The target is a bacterial protein of the TIGR01741 family, possibly a single domain of it. Its binding site combines an exposed β-strand with the faces of neighbouring helices.

Target sequence: MTFEEKQSEMYNKIANEISGMIPVEWEKVYTIAYLDDEGGEVVFNYTKPGSDELNYYTDISRDYNISEKIFDDLWMNLYYLFMNLRDLFK

Starting minibinder, 68 residues: MREEREFRVRVFTEEEVLENPELREYSEELRELIREALRDPAFRRADRRFIQYIDPSSGEFIAVIPSR

The two are predicted to dock like this:
């Protein structure tokens, strides 16, 4: 598998993971991840269909009554996907 | 629907987001993320930064190449 193909596969896994974390219909997602050997952060905001209003990922657990433990586990999966993506760029 | 989908990905560096006219329509949303990230010392220490934009209705997706 080429580097470009591995990248595309990882970007799609990340997009699908984010899609599973948003429990409502969404239209656009804006994500930033910043990572090094010690870890990092992953943040995303989304819009709902027909609106430009930004909805913050940190509000999902409270807004939709999802267990914080469950949501944190989902976030860790997303974080690991980004760490795997980072490994492609050694 | 939560079924696995294939997304088309557009890839940006942080410079591309700030300088590309095509991206300015979305740059306020991305700029907010970048501004918040700049307040975190880990952002400046990071050796990889990824900015991703996902829009399945247009068939376009975004992932970001590190700018280093």
């Amino acid at each position: 598998m080429t580097f470009e193909e591995k990248q595309s596969e990882m970007y799609n896994k990340i997009a699908n993971e984010i899609s599973g974390m948003i429990p409502v219909e969404w239209e656009k997602v804006y994500t930033i991840a910043y990572l090094d050997d010690e870890g990092g952060e992953v943040v995303f905001n989304y819009t709902k269909p027909g609106s430009d209003e930004l909805n913050y990922y940190t509000d999902i657990s409270r807004d939709y009554n999802i267990s914080e433990k469950i949501f944190d586990d989902l976030w860790m999966n997303l974080y690991y996907l980004f760490m795997n993506l980072r490994d492609l760029f050694k | 629907m939560r079924e696995e989908r294939e997304f088309r990905v557009r890839v940006f560096t942080e410079e591309e987001v700030l300088e590309n006219p095509e991206l300015r329509e979305y740059s306020e949303e991305l700029r907010e993320l970048i501004r918040e990230a700049l307040r975190d010392p880990a952002f400046r220490r990071a050796d990889r930064r990824f900015i991703q934009y996902i829009d399945p209705s247009s068939g376009e997706f975004i992932a970001v190449i590190p700018s280093r």

The binder's second strand pairs with the target strand running from E27 to L35. Binder helices cover target Y30, I32 and Y34, while other parts of the binder meet the target helices bearing Y11, N12, A15 and N16, and F82, L85, R86 and F89. All structures and binding effects here are predictions, not measurements, and may be mistaken. Each mutant is made from and compared with the parent, the best design so far.

## Mutant 1: R5->T + V11->D + F50->L

Binder R5 makes a backbone hydrogen bond to target N16, V11 grazes target Y11, and F50 sits among target A33, L35, F82, L85, R86 and F89. The mutant ranks far lower, with no reliable bound pose. A charge at strand position 11 may be costly, but the three effects cannot be separated.

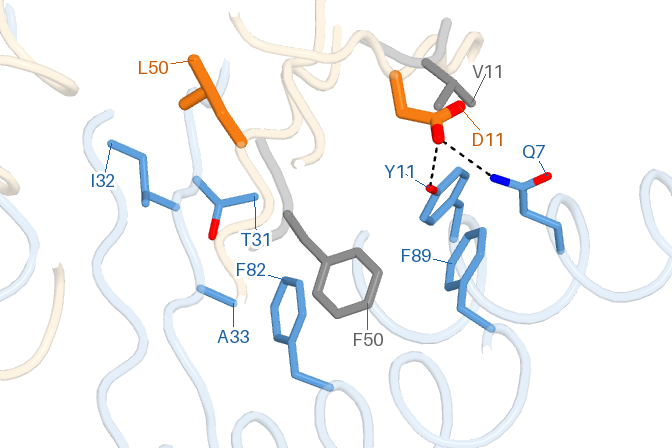
F50->L and V11->D, with old side chains gray, new ones orange, and target residues including Y11, A33, F82 and F89 blue. Here and below, any dashes link polar atoms that lie close in one sampled model; the description keeps to bonds found in a majority of the models.

## Mutant 2: A63->M

A63, on the binder's third strand, rests against target Y11. Methionine here gives a poorer predicted binder. It still meets Y11 and finds no new partner, suggesting that the space beside this ring suits a small side chain.

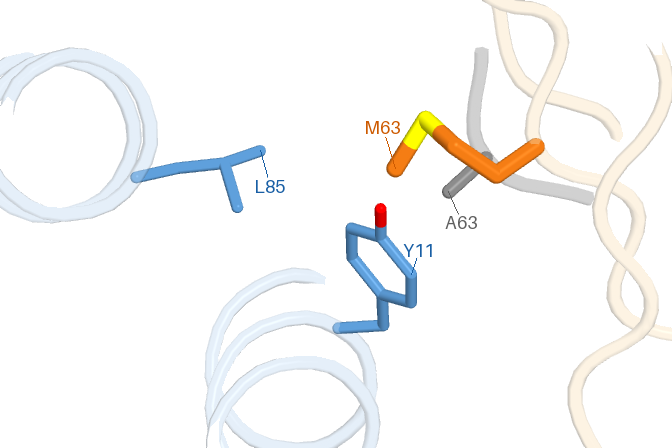
A63->M beside target Y11 and L85.

## Mutant 3: A42->M + D47->P + F50->I

Binder A42 touches target Y34, D47 pairs with the target L35 backbone and forms a salt bridge with R86, and F50 lies in the patch around target F82. This combination ranks far lower and cannot be placed confidently on the target. Proline lacks an amide hydrogen and may disrupt strand pairing, although the other replacements could contribute.

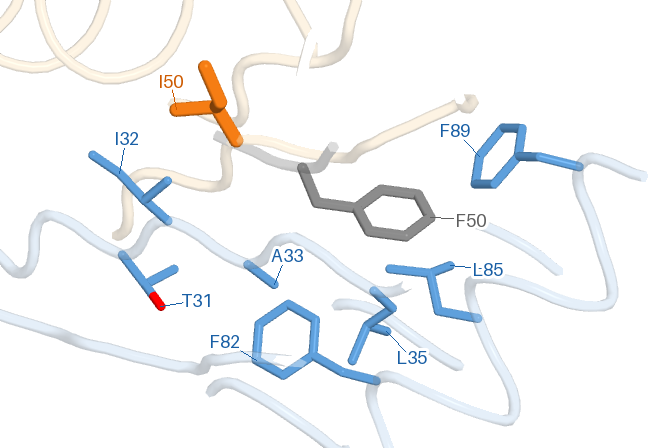
F50->I among target A33, L35, F82, L85 and F89.

## Mutant 4: L30->P

L30 lies in the binder's second helix and has no consistent contact with the target. The mutant is a far poorer predicted binder. Proline makes no lasting contact either, so the likely cause is distortion of a helix that supports the interface.

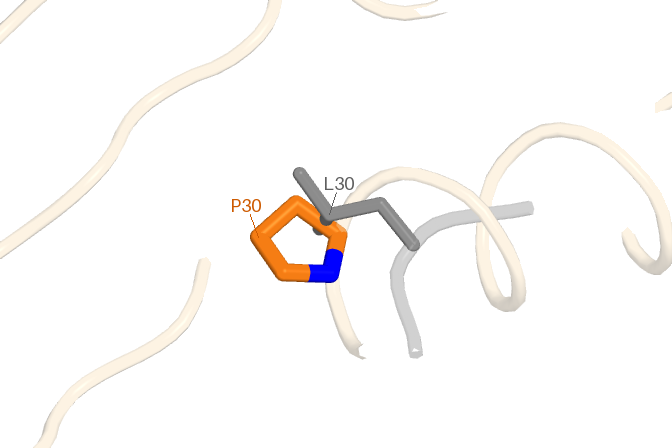
L30->P, with the old binder laid onto the new pose and no target residue near enough to draw.

## Mutant 5: L33->P

In the same binder helix, L33 leans on target Y30 and I32. With proline the design ranks far lower, and no dependable pose emerges. The replacement probably both breaks the helix and removes hydrophobic cover from the target strand.

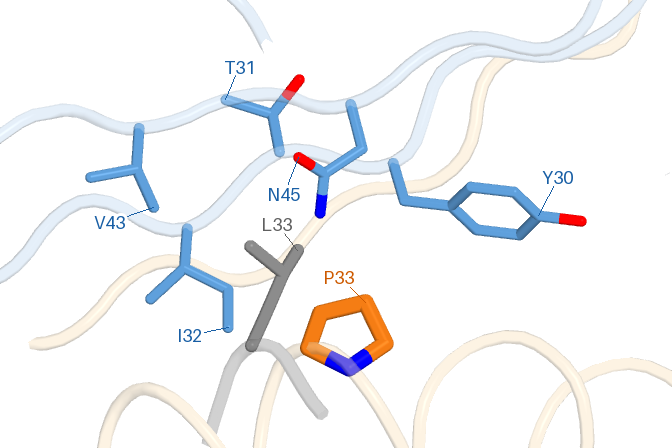
L33->P near target Y30, T31 and I32.

## Mutant 6: F7->Y

Binder loop residue F7 touches target A15 and makes a backbone hydrogen bond to N12. The mutant is a better predicted binder and becomes the parent. Tyrosine keeps both interactions and also lies against N12. Its hydroxyl may suit this partly polar helix surface while the ring preserves the packing.

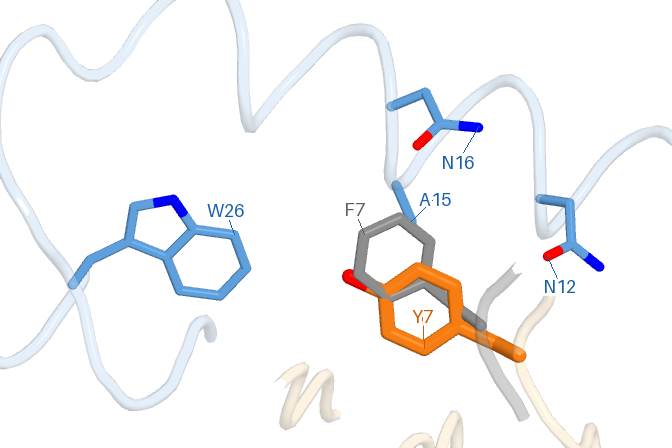
F7->Y with target N12, A15, N16 and W26.

## Mutant 7: I54->L

Binder I54 nestles among target A15, W26 and V29 and pairs with the V29 backbone. Leucine ranks lower. It keeps the same partners, though elsewhere binder E29 loses a hydrogen bond to target Y30. The local contacts do not explain the drop, but β-branched isoleucine may fit the strand better.

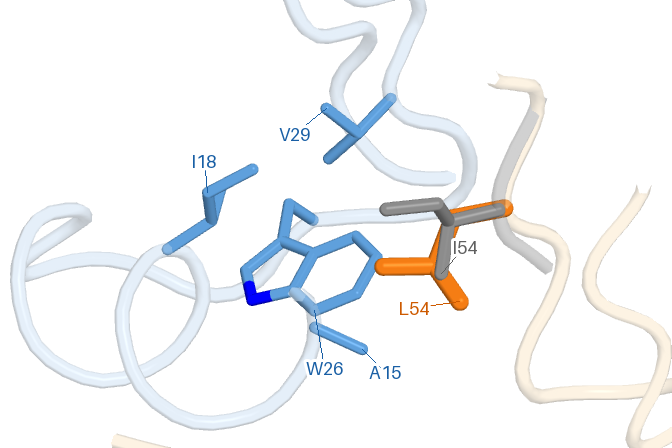
I54->L among target A15, I18, W26 and V29.

## Mutant 8: I65->S

In the parent, I65 on the third strand only brushes target Y11. The mutant ranks about the same and is not kept. Serine hydrogen-bonds to target Q7 and Y11 and touches F89, while contacts shift elsewhere. The new polar bonds may merely repay the cost of displacing water.

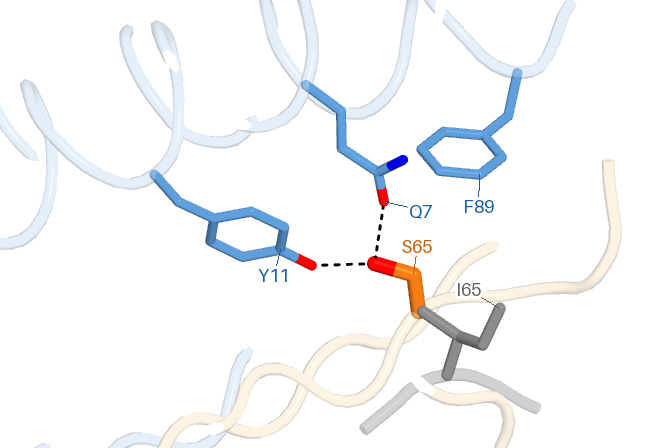
I65->S with target Q7, Y11 and F89.

## Mutant 9: E29->L + A37->F + R48->L

Binder E29 hydrogen-bonds to target Y30 near the like-charged target D52, and A37 grazes target I32. Binder R48 pairs with target L35, lies along R86 and F89, and hydrogen-bonds to the F89 backbone. The result is a poorer predicted binder.

The new L29 touches target Y30 and L54, F37 meets target I32, and L48 keeps its neighbours, but the side-chain hydrogen bonds disappear. Binder A42 also leaves target Y34, and F50 leaves target L35 and R86. The added hydrophobic packing may come at the expense of the existing fit.

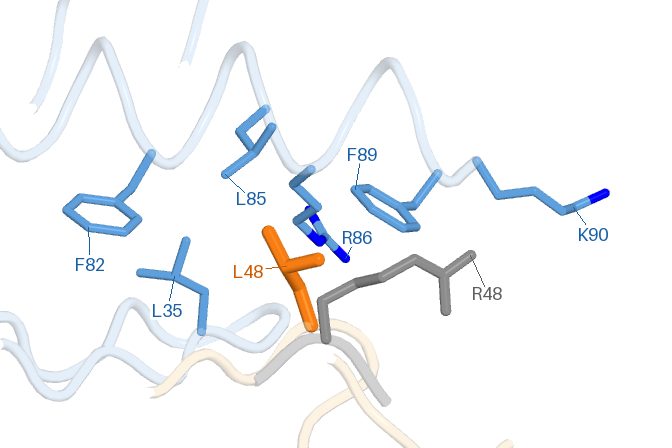
R48->L near target L35, R86 and F89.

## Mutant 10: P56->K

P56, in the loop after the binder's second strand, rests on target W26. Lysine ranks higher and is carried forward alongside Y7. It retains W26, forms a salt bridge with target E25, and meets E27 through packing and a backbone hydrogen bond. Unlike proline, lysine has a backbone amide hydrogen, so extended strand pairing is a plausible reason for the gain.

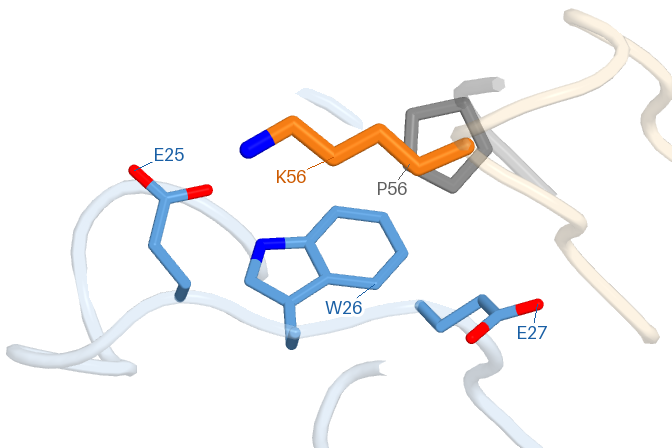
P56->K with target E25, W26 and E27.

## Mutant 11: R48->V

Binder R48 pairs with target L35 and reaches across R86 to F89. Valine leaves the ranking essentially unchanged, and the parent stays. The backbone pairing and R86 contact survive while the F89 interactions go, suggesting that arginine's long reach is dispensable.

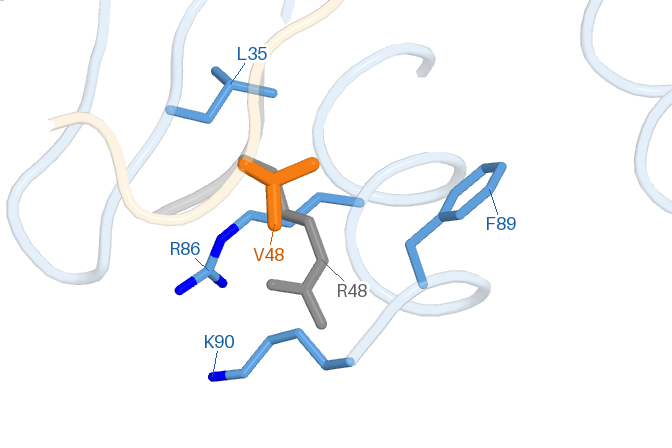
R48->V near target L35, R86, F89 and K90.

## Mutant 12: R48->T + F50->L + S57->R

Binder R48 and F50 both contact target R86 and F89, with F50 also reaching A33, L35, F82 and L85. Binder loop residue S57 skims target E27. This mutant is a better predicted binder, and all three replacements enter the parent.

T48 lies against target L35 and R86, L50 retains target F82, L85 and F89, and both keep their backbone pairing. R57 forms a salt bridge with target E27. That charge pair and threonine's preference for strands may help, but none of the replacements is tested alone. Leucine is evidently acceptable at position 50 here, which points suspicion in mutant 1 toward the other changes.

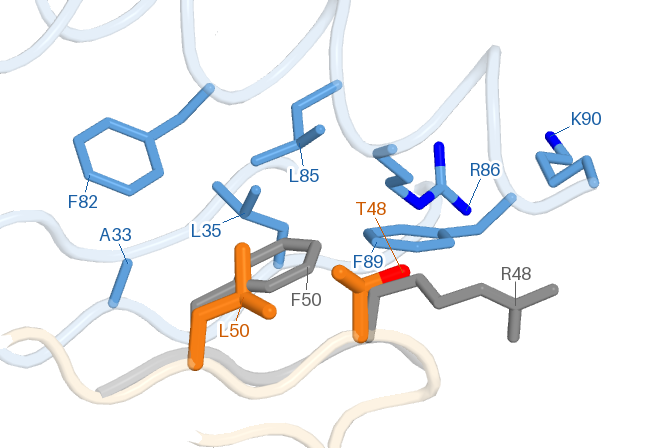
F50->L and R48->T among target L35, F82, L85, R86 and F89.

## Mutant 13: A42->G + D47->E + Q52->V

Binder A42 touches target Y34, D47 engages target L35, D36 and R86, and Q52 hydrogen-bonds to target T31 and touches F82. Together the replacements rank lower. G42 hardly reaches Y34, E47 keeps the R86 salt bridge but loses backbone pairing with L35, and V52 retains only its backbone pairing with T31. Loosening around target Y34 and L35 may be responsible.

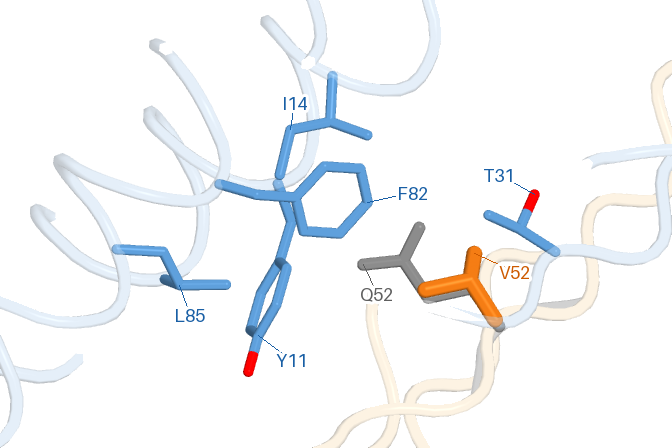
Q52->V near target Y11, T31, F82 and L85.

## Mutant 14: I51->H + R57->K + A63->L

Binder I51 lightly touches target T31 and I32, R57 bridges to target E27, and A63 sits against target Y11. The mutant is a far poorer predicted binder. H51 meets I32 and L63 stays on Y11, but K57 loses the salt bridge, and binder L33 and A42 lose target I32 and Y34, respectively. Histidine may unsettle the binder's helices, and bulk at 63 may hurt as it seems to in mutant 2.

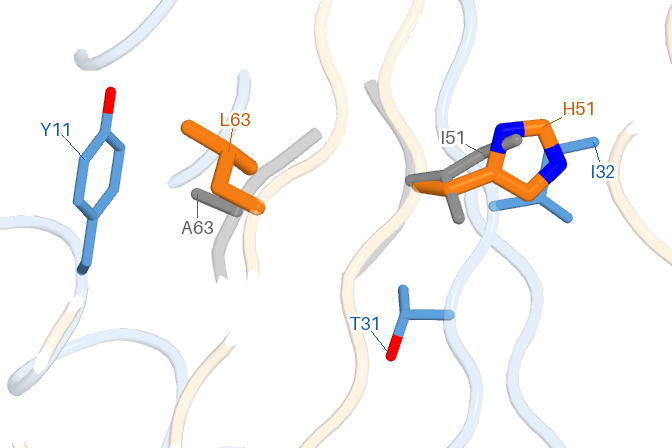
I51->H and A63->L with target Y11, T31 and I32.

## Mutant 15: V9->H + F43->I + F61->Y

Binder V9 contacts target S8 and Y11, F43 covers target I32 and Y34, and F61 lies on target Y11 and A15. The design ranks far lower. H9 keeps only Y11, I43 keeps its partners, and Y61 has no stable target contact. Binder L33 and A42 also slip off target Y30 and Y34. More polar side chains around Y11 may be unfavorable, though the smaller residue at 43 could matter too.

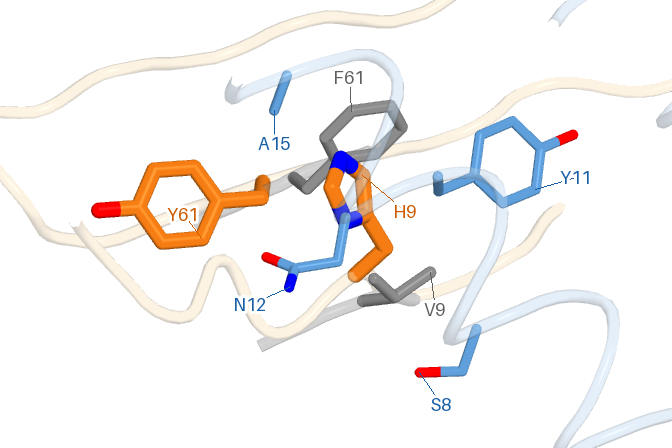
V9->H and F61->Y with target S8, Y11, N12 and A15.

## Mutant 16: Q52->V

Binder Q52 bonds to target T31 through both backbone and side chain, and touches F82. Valine alone ranks about level with the parent and is not adopted. Only the backbone pairing remains, so glutamine's side-chain bonds appear optional. The decline in mutant 13 therefore probably involves A42->G, D47->E or both.

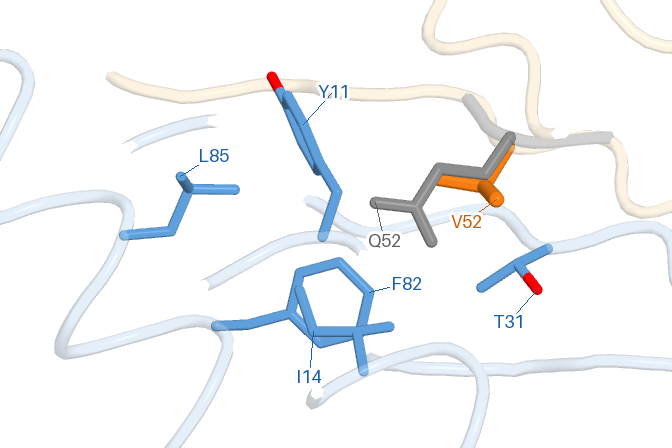
Q52->V with target Y11, I14, T31, F82 and L85.

## Mutant 17: S67->R

S67, near the binder's C-terminus, makes no persistent target contact. The mutant is neither a better nor a poorer predicted binder, so the parent stands. Arginine finds no steady partner either, as might be expected outside the interface.

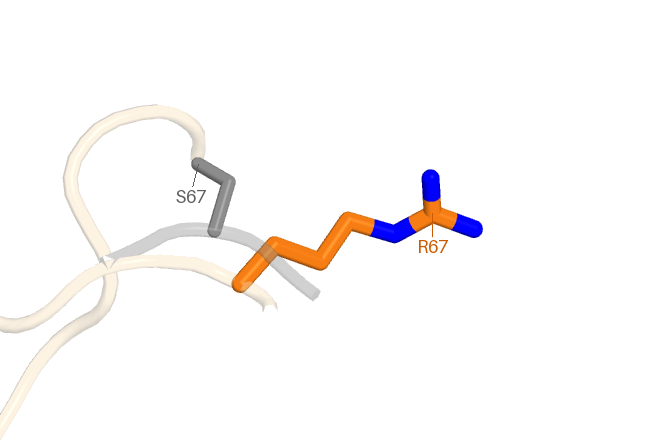
S67->R, with no target residue close enough to show.

## Mutant 18: Q52->R

Binder Q52 sits within the paired strand, against target T31 and F82. Arginine ranks far lower. It keeps the T31 backbone pairing and gains packing and a hydrogen bond with target Y11, but loses F82. Since valine also loses F82 without penalty, the likelier problem is a long, charged side chain in a largely hydrophobic space.

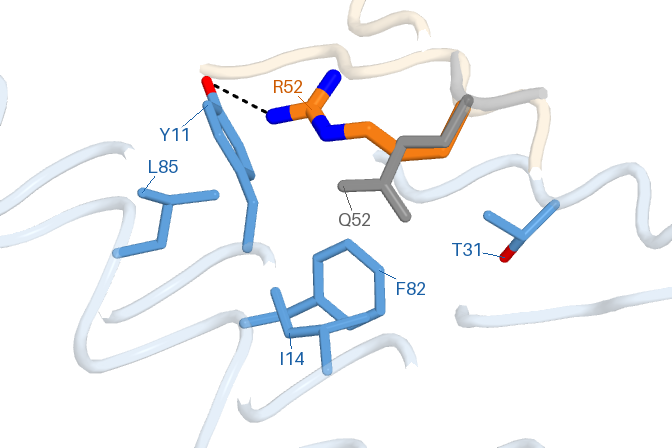
Q52->R among target Y11, I14, T31, F82 and L85.

## Mutant 19: K56->I

Binder K56 forms a salt bridge with target E25, touches W26 and E27, and pairs with the E27 backbone. Isoleucine ranks about the same and is not retained. It loses the salt bridge but preserves the packing and pairing, with some added packing elsewhere. This suggests that the gain over proline owes more to the backbone than to the charge.

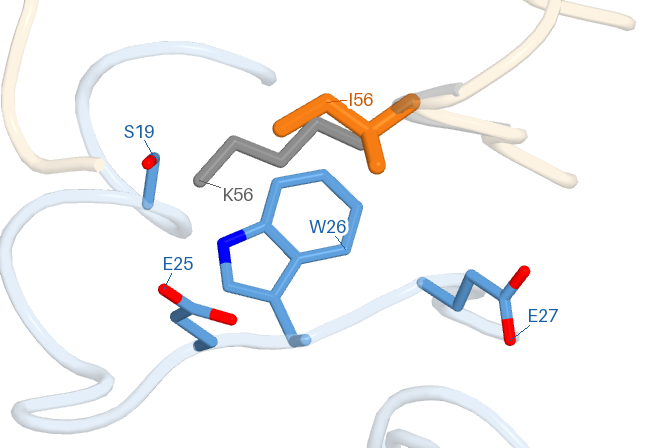
K56->I with target S19, E25, W26 and E27.

## The resulting design

The best design is mutant 12, a far better predicted binder than the start. It carries F7->Y + R48->T + F50->L + P56->K + S57->R.

Final sequence: MREEREYRVRVFTEEEVLENPELREYSEELRELIREALRDPAFRRADTRLIQYIDKRSGEFIAVIPSR

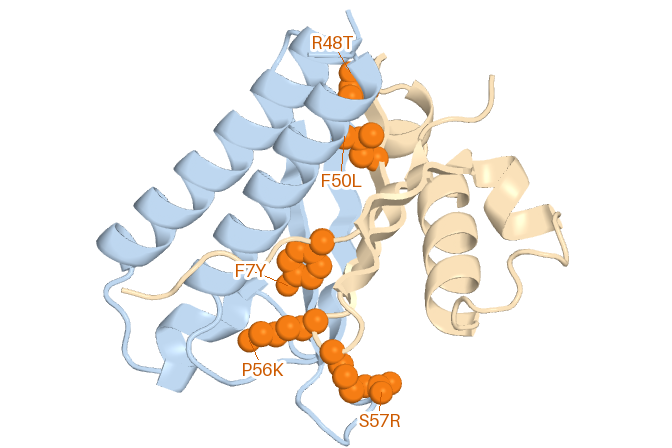
The final complex, with the target pale blue, the binder pale orange, and side chains that differ from the start as orange spheres.

## What the target wants

The predictions favor a binder strand whose backbone pairs along the target from L35 to E27, through binder positions 47, 48, 50, 52, 54 and 56. Some of these side chains can vary: arginine, valine or threonine at 48, glutamine or valine at 52, and lysine or isoleucine at 56. Position 50 offers phenylalanine or leucine to target F82, L85 and F89, while 54 prefers isoleucine to leucine. At either end, the best design pairs binder D47 with target R86 and binder R57 with target E27.

Around that strand, the predictions favor close, mostly hydrophobic packing. Binder L33, A42 and F43 cover target Y30, I32 and Y34. Binder V9, F61 and a small A63 surround target Y11, and tyrosine at binder position 7 suits target N12 and A15.

They disfavor proline in the binder's second helix, arginine at 52 and extra bulk at 63. More polar residues at binder positions 9, 11, 51 and 61, and changes at 42 and 47, are also suspect, though tested only in combinations. Extra side-chain hydrogen bonds do not reliably improve predicted binding, so backbone pairing and a snug fit come first.